The target is a kinesin light chain from Emiliania huxleyi, possibly a single domain of it: MQKHGHPDIATALNNLADTCYLQGALEEAERLQRELWSFQRERLGDGHPQTLKVMGILLPVTLTAQGRFAEAMGLCSEAGSQMDEHLGEMHPHTIAAAALREVLAAHALYSAPPPI

The starting binder is a nanobody: EVQLVESGGGLVQAGGSLRLSCAASGSVIGMGVVGWYRQAPGKQRVVVASIFSSGRIKYSNSVKGRFTISRDNAKNTVYLQMNSLKPEDTAVYYCWLWLTPYFEYWGQGTQVTVSS

Predicted complex (target, then binder):
């Protein structure tokens, strides 16, 4: 059962953050994604697929684009562990977080920004 | 724009084999994660096999030991060799490439039908 304010709040935050990211407004995208993460945690709980997607995929991608690779890896790795536990190895979010971790690890080794 | 084109689907008797191919329009198969999903009638699309940028491979438990994913980066192609096919494997199989949540690509799908 979802907690409801307006049912579109999460969708609106996500869409605006995506737009900001794609336009290069990365600080704004990050702020919106942190707001979305907080909203999803309250509404759906820490282990829900949509909460973990923000924590382990969306926000880390924005941090990566900002050059904040250690922070991105930290969130992606922590969320990835929770994805393994709550969603399983073959869940799309678990696989996406694992792929991102491999890109981040390769970047740290070679000191190059990941391609986007 | 990356395009993914699947081929190799068809009708096969239980116990038979098929080889699916997925050709990408760009040199991206070695990046992120590439793999195969399937969608059986009335069911959600689920991951079958994936191969990561590192070469690491994961299979769903339902296909482990029967299916083999591989890729040829020079041909921009990923393959799924499907052996010992069962009626439960009947589905539309989709090639899937994930680079980031903003650059995710799907093929149009190829039907695999396994008759008993």
């Amino acid at each position: 059962m979802q907690k409801h304010g307006h049912p579109d709040i999460a969708t609106a935050l996500n869409n605006l953050a995506d737009t900001c990211y794609l336009q290069g407004a990365l600080e704004e995208a990050e702020r919106l994604q942190r707001e979305l993460w907080s909203f999803q945690r309250e509404r759906l709980g820490d282990g829900h697929p949509q909460t973990l997607k923000v924590m382990g995929i969306l926000l880390p991608v924005t941090l990566t684009a900002q050059g904040r690779f250690a922070e991105a890896m930290g969130l992606c790795s922590e969320a990835g562990s929770q994805m393994d536990e709550h969603l399983g190895e073959m869940h799309p979010h678990t696989i996406a977080a694992a792929a991102l971790r491999e890109v981040l690890a390769a970047h740290a080794l070679y000191s190059a920004p990941p391609p986007i | 724009e990356v395009q993914l084109v699947e081929s190799g689907g068809g009708l096969v008797q239980a116990g038979g084999s098929l080889r699916l191919s997925c050709a990408a329009s760009g040199s991206v198969i070695g990046m992120g994660v590439v793999g195969w999903y399937r969608q059986a009638p009335g069911k959600q699309r689920v991951v079958v096999a994936s191969i990561f940028s590192s070469g690491r491979i994961k299979y769903s438990n339902s296909v482990k030991g029967r299916f083999t994913i591989s890729r040829d980066n020079a041909k921009n192609t990923v393959y799924l060799q499907m052996n010992s096919l069962k009626p439960e494997d009947t589905a539309v199989y989709y090639c899937w490439l994930w680079l980031t949540p903003y650059f995710e690509y799907w093929g149009q799908g190829t039907q695999v039908t396994v008759s008993s």

Residues are numbered sequentially along each chain, without antibody numbering. The structures here are computed, and every verdict on binding comes from assessing those models, with nothing measured.

The site is mostly helical. The target's Ile95 and Ala99 lie in a nonpolar patch, with acidic Glu102 nearby and a loop carrying Glu89 and Met90. The nanobody meets this region with CDR1, CDR2, CDR3 and part of its framework, and CDR3 also reaches across to the target's Ile57, Tyr21 and Asp18. Each round alters the working design, the best one so far.

## Round 1: position 52

What does Phe52Leu do in CDR2? The variant is predicted to bind far worse. Phenylalanine lies against the target's Ile95, Ala98, Ala99 and Glu102, whereas with leucine the model finds no reliable placement for the nanobody. A smaller side chain probably cannot replace the ring's broad face.

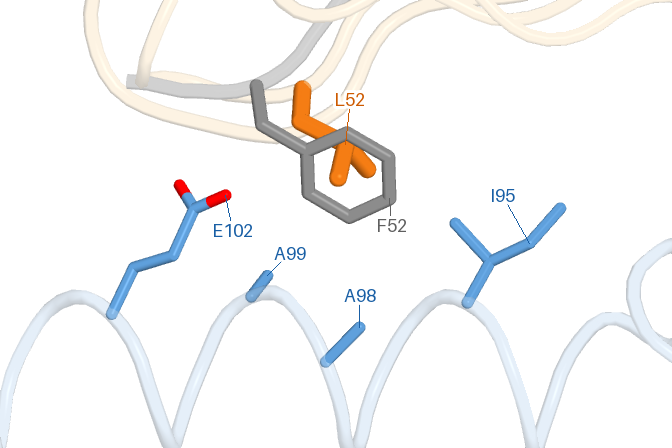
Phe52Leu beside the target's Ile95, Ala98, Ala99 and Glu102, with the old side chain gray, the new one orange and target residues blue. Here and below, any dashes link polar atoms that lie close in one sampled model; only those that persist from model to model count as bonds in the text.

## Round 2: positions 50, 53 and 103

How does Ser50Asp+Ser53Leu+Phe103Thr fare across CDR2 and CDR3? Predicted binding is sharply reduced. Of the original residues, only Ser53 grazes the target, at Glu102, yet the variant has no dependable docking. The old contacts do not explain this, and no single substitution can be blamed.

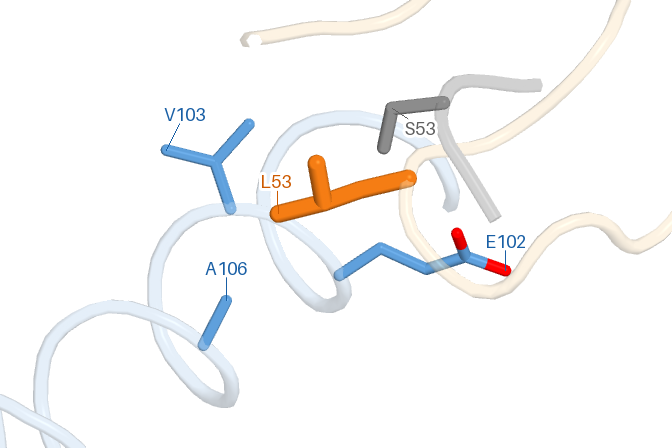
Ser53Leu with the target's Glu102, Val103 and Ala106.

## Round 3: position 34

What comes of Val34Thr in CDR1? The modelled interface improves, and this becomes the working design. Threonine adds a hydroxyl while keeping valine's branched shape. Neither holds a steady contact with the target, and the binder's Tyr37 loses its packing against the target's Pro92, so the contacts leave the gain unexplained.

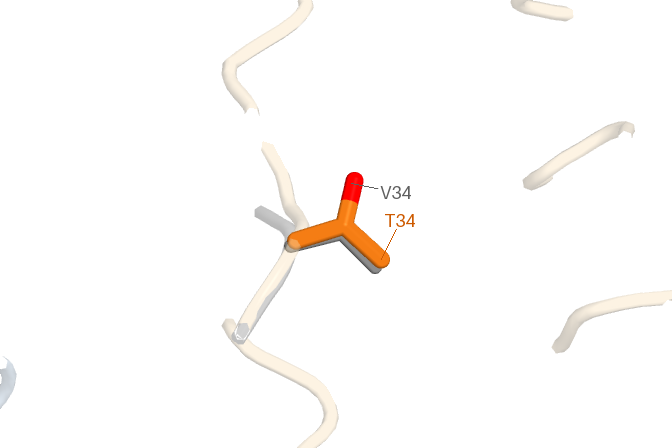
Val34Thr, with no target residue close enough to draw.

## Round 4: positions 98, 102 and 103

What happens with Trp98Tyr+Tyr102Phe+Phe103Tyr in CDR3? By the model, the nanobody is much less likely to bind. Trp98 rests on the target's Ile57, Ala96 and Ala99, while Tyr102 hydrogen-bonds to its Asp18 and packs against Tyr21 and Leu22. Phe103 has no lasting contact. The variant cannot be placed with confidence, perhaps because of the smaller ring at 98, the missing hydroxyl at 102, or both.

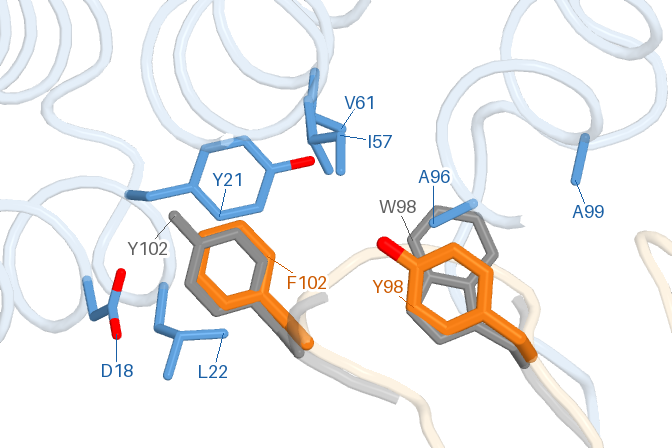
Tyr102Phe and Trp98Tyr among the target's Asp18, Tyr21, Leu22, Ile57, Val61, Ala96 and Ala99.

## Round 5: position 58

What is the effect of Lys58Ser in CDR2? Predicted binding is essentially unchanged, so lysine stays. It only brushes the target's Glu89 and Met90, whereas serine hydrogen-bonds to Glu89. A bond at this loop may be worth little because water competes for both partners.

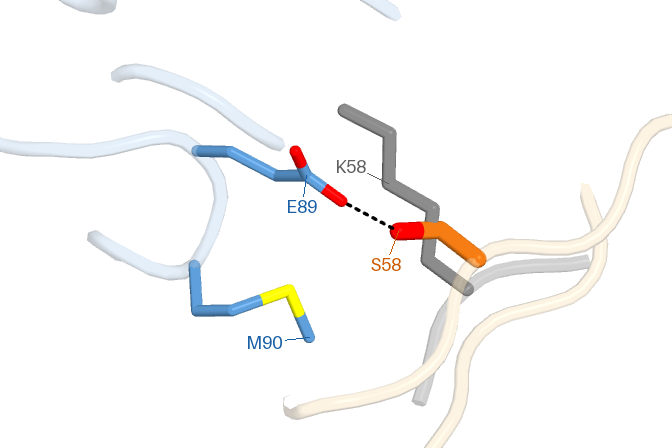
Lys58Ser near the target's Glu89 and Met90.

## Round 6: positions 53, 58 and 98

Where does Ser53Ala+Lys58Gln+Trp98Phe lead? The modelled interface deteriorates, and the set is dropped. Ala53 still skims the target's Glu102, Gln58 packs against its Met90, and the binder's Thr100 and Tyr102 pick up the target's Val61. Phe98, however, keeps only Ala96 of tryptophan's target partners, losing Ile57 and Ala99. That shrunken coverage is a plausible cause, though this round does not isolate it.

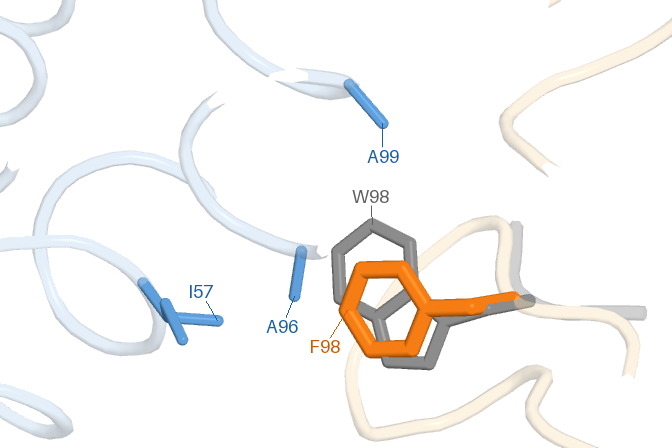
Trp98Phe with the target's Ile57, Ala96 and Ala99.

## Round 7: position 54

How does Ser54Tyr play out in CDR2? It is predicted to bind much worse. Serine hydrogen-bonds to the target's Glu102 through both backbone and side chain, while the tyrosine variant settles into no convincing pose. Tyrosine also has a hydroxyl, but its ring probably holds it too far out and crowds the helix.

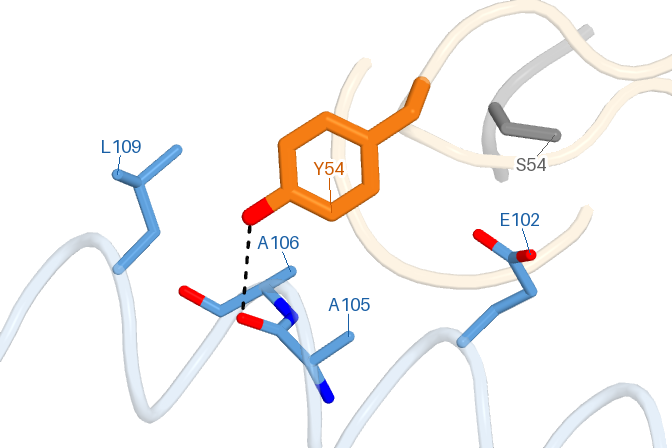
Ser54Tyr beside the target's Glu102, Ala105, Ala106 and Leu109.

## Round 8: position 33

What follows from Val33Asp in CDR1? Predicted binding falls steeply. Valine sits against the target's Ile95 and Ala99, and with aspartate the docking becomes uncertain. Burying a charge against these nonpolar residues would likely strip away its water without supplying a partner.

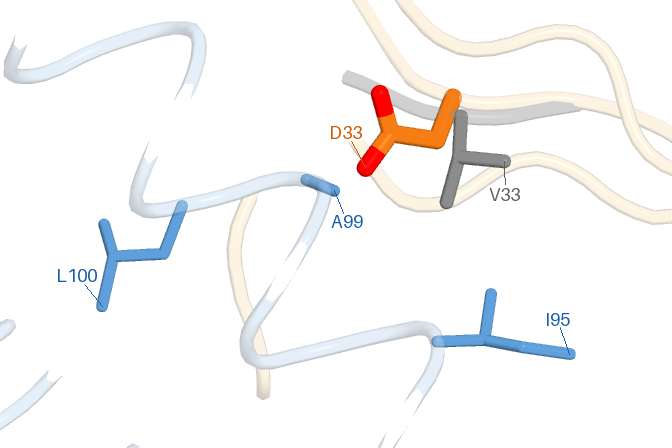
Val33Asp laid onto the earlier design's pose, near the target's Ile95, Ala99 and Leu100.

## Round 9: position 32

What does Gly32Pro bring to CDR1? The modelled interface deteriorates badly. Glycine makes only glancing contact with the target's Ala99. Proline packs against its Val103, but the binder's Trp98 loses the target's Ile57. Proline's rigid backbone may reshape the loop and disturb neighbouring packing.

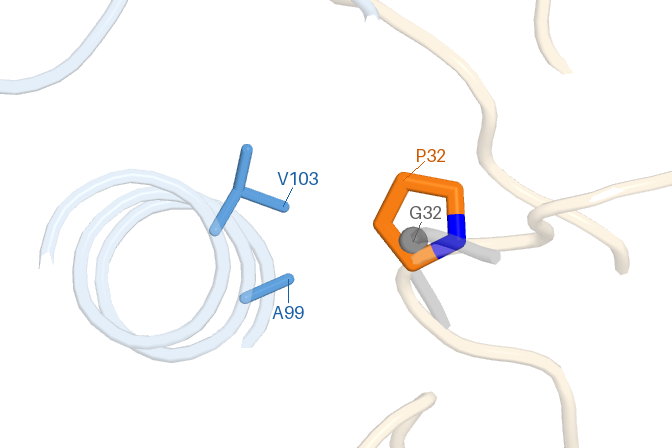
Gly32Pro with the target's Ala99 and Val103.

## Round 10: position 58

How does Lys58Gln fare by itself? It is predicted to bind better and joins Thr34 in the working design. Lysine's faint contact with the target's Glu89 and Met90 gives way to glutamine packing against Met90. A neutral side chain of medium length seems to suit the methionine. The loss in round 6 therefore probably involves that round's other substitutions.

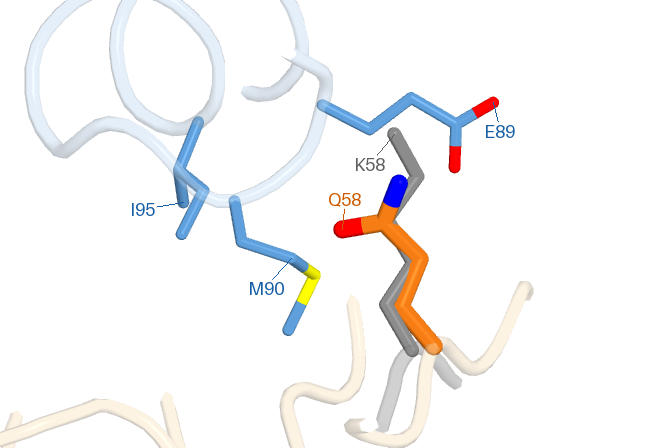
Lys58Gln near the target's Glu89, Met90 and Ile95.

## Round 11: position 28

What comes of Val28Ile in CDR1? Binding stays about level in the model, and valine is kept. Neither residue steadily touches the target, so the extra carbon presumably has nothing there to pack against.

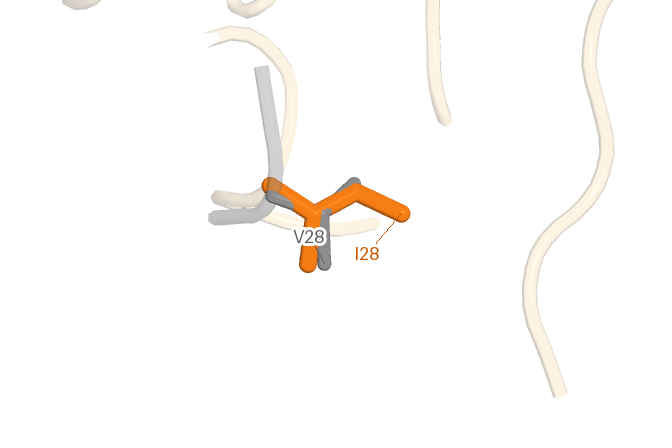
Val28Ile, with no target residue within drawing range.

## Round 12: position 98

What happens with Trp98Asn in CDR3? This variant is far less likely to bind, by the model. Tryptophan spans the target's Ile57, Ala96 and Ala99, but small, polar asparagine scarcely reaches Ala96. The binder's Ser54 also loses its backbone hydrogen bond to the target's Glu102. New contacts, from the binder's Tyr37 to the target's Pro92 and from its Tyr102 to the target's Gln33 and Val61, do not compensate. Every replacement tried at 98 fits a need for tryptophan's large surface.

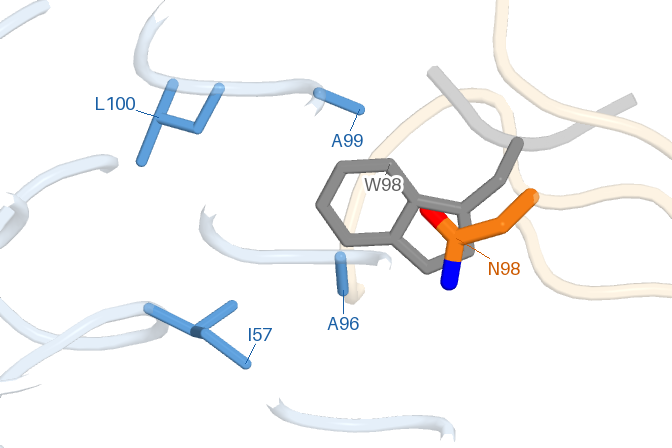
Trp98Asn among the target's Ile57, Ala96, Ala99 and Leu100.

## Round 13: position 50

What is the effect of Ser50Ala in CDR2? Predicted binding hardly moves, so serine remains. Its light touch on the target's Ile95 disappears. The binder's Gln58 gains a hydrogen bond to the backbone of the target's Glu89, and its Tyr102 gains the target's Gln33 and Val61. These additions bring no clear benefit, and the serine hydroxyl appears dispensable.

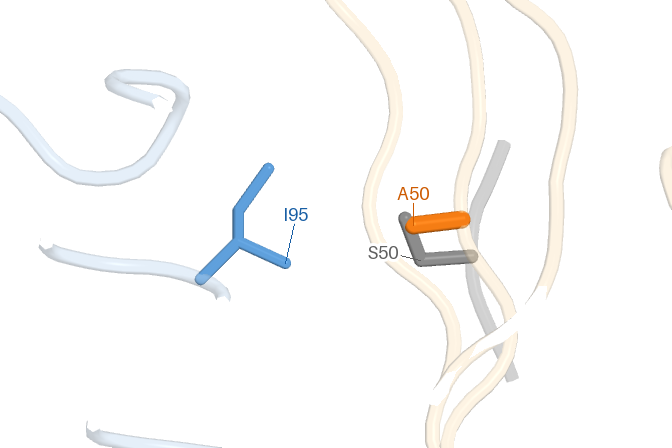
Ser50Ala beside the target's Ile95.

## Round 14: position 52

Where does Phe52Lys lead? Predicted binding is greatly reduced. Phenylalanine's packing across the target's Ile95, Ala98, Ala99 and Glu102 is replaced by no trustworthy pose. Lysine could in principle pair with Glu102, but, like leucine, it lacks the flat ring this surface seems to favor.

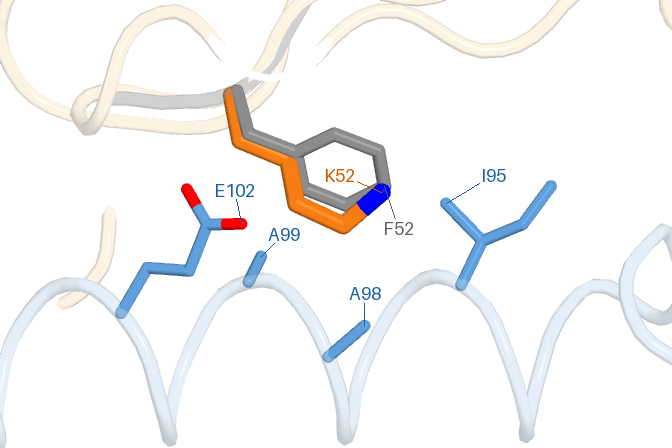
Phe52Lys laid onto the earlier design's pose, with the target's Ile95, Ala98, Ala99 and Glu102.

## Round 15: position 58

How does Gln58Trp play out? The nanobody is predicted to bind far worse. It docks differently: in place of glutamine's contact with the target's Met90, tryptophan packs against the target's His107 and Tyr110 and hydrogen-bonds to the His107 backbone. The bulky ring may not fit the original arrangement, and its new contacts belong to a poorer one.

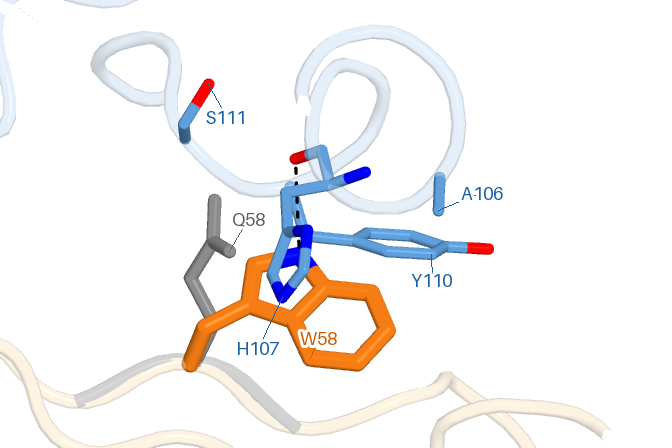
Gln58Trp with the old binder laid onto the new pose, near the target's Ala106, His107, Tyr110 and Ser111.

## Round 16: positions 29, 59 and 100

What does Ile29Leu+Tyr59Leu+Thr100Ser do, with a substitution in each CDR? Predicted binding is improved, and all three enter the working design. Positions 29 and 100 have no stable target contact before or after, and Leu59 grazes the target's Met90 just as tyrosine does. The contacts do not account for the gain, which can only be credited to the set.

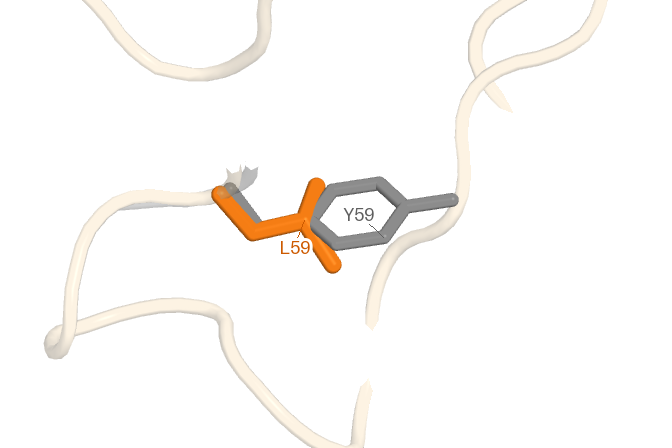
Tyr59Leu, with no target residue near enough to show.

## Round 17: positions 33, 50 and 102

What follows from Val33Leu+Ser50Thr+Tyr102Asn? The modelled interface deteriorates severely, so the working design stands. Val33 fits against the target's Ile95 and Ala99, Ser50 skims Ile95, and Tyr102 engages the target's Asp18, Tyr21 and Leu22. The variant has no reliable pose. Larger residues at 33 and 50 may crowd Ile95, and asparagine lacks tyrosine's ring and reach, but these effects cannot be separated.

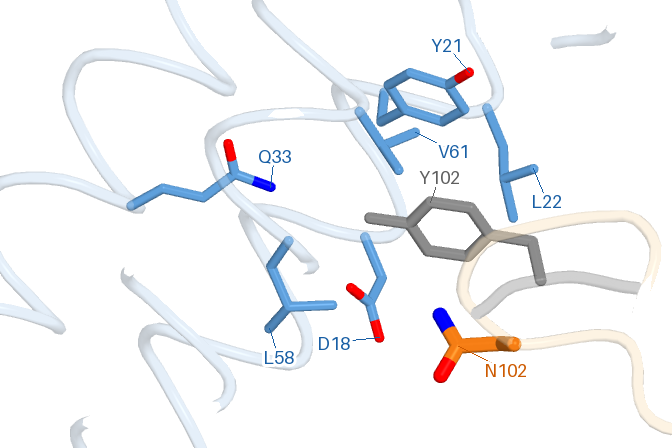
Tyr102Asn laid onto the earlier design's pose, among the target's Asp18, Tyr21, Leu22, Gln33, Leu58 and Val61.

## The resulting design

The best design carries Ile29Leu+Val34Thr+Lys58Gln+Tyr59Leu+Thr100Ser. Its interface is modelled with confidence, and it is predicted to bind far better than the starting nanobody.

Its sequence is: EVQLVESGGGLVQAGGSLRLSCAASGSVLGMGVTGWYRQAPGKQRVVVASIFSSGRIQLSNSVKGRFTISRDNAKNTVYLQMNSLKPEDTAVYYCWLWLSPYFEYWGQGTQVTVSS

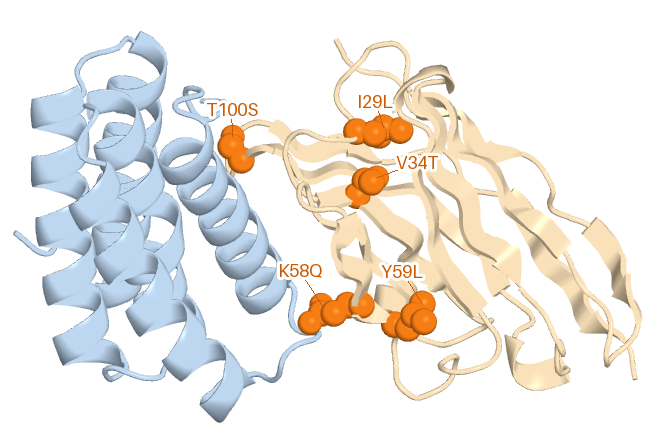
The whole final complex, with the target pale blue, the binder pale orange and side chains that differ from the start as orange spheres.

## What this target wants

The predictions favor a nonpolar cover over the target's Ile95 and Ala99, with compact valine at binder position 33, phenylalanine at 52 and tryptophan at 98, which also reaches the target's Ile57. The binder's Val47 and Trp96 add packing on Ile95, and its Pro101 meets the target's Ile57, Leu58 and Val61, though these three binder positions are untested.

Around that patch, the models favor small, hydrogen-bonding Ser54 facing the target's Glu102, which also forms a salt bridge with the untested Arg56, and neutral Gln58 against the target's Met90. The binder's Tyr102 offers a hydroxyl to the target's Asp18 and a ring to its Tyr21 and Leu22, although it is only ever replaced alongside other residues.

The predictions argue against charge at binder positions 33 and 52, smaller side chains at 52 and 98, bulky rings at 54 and 58, and proline at 32. They favor keeping the central packing intact and exploring modest substitutions around it, including at positions that make little or no contact with the target.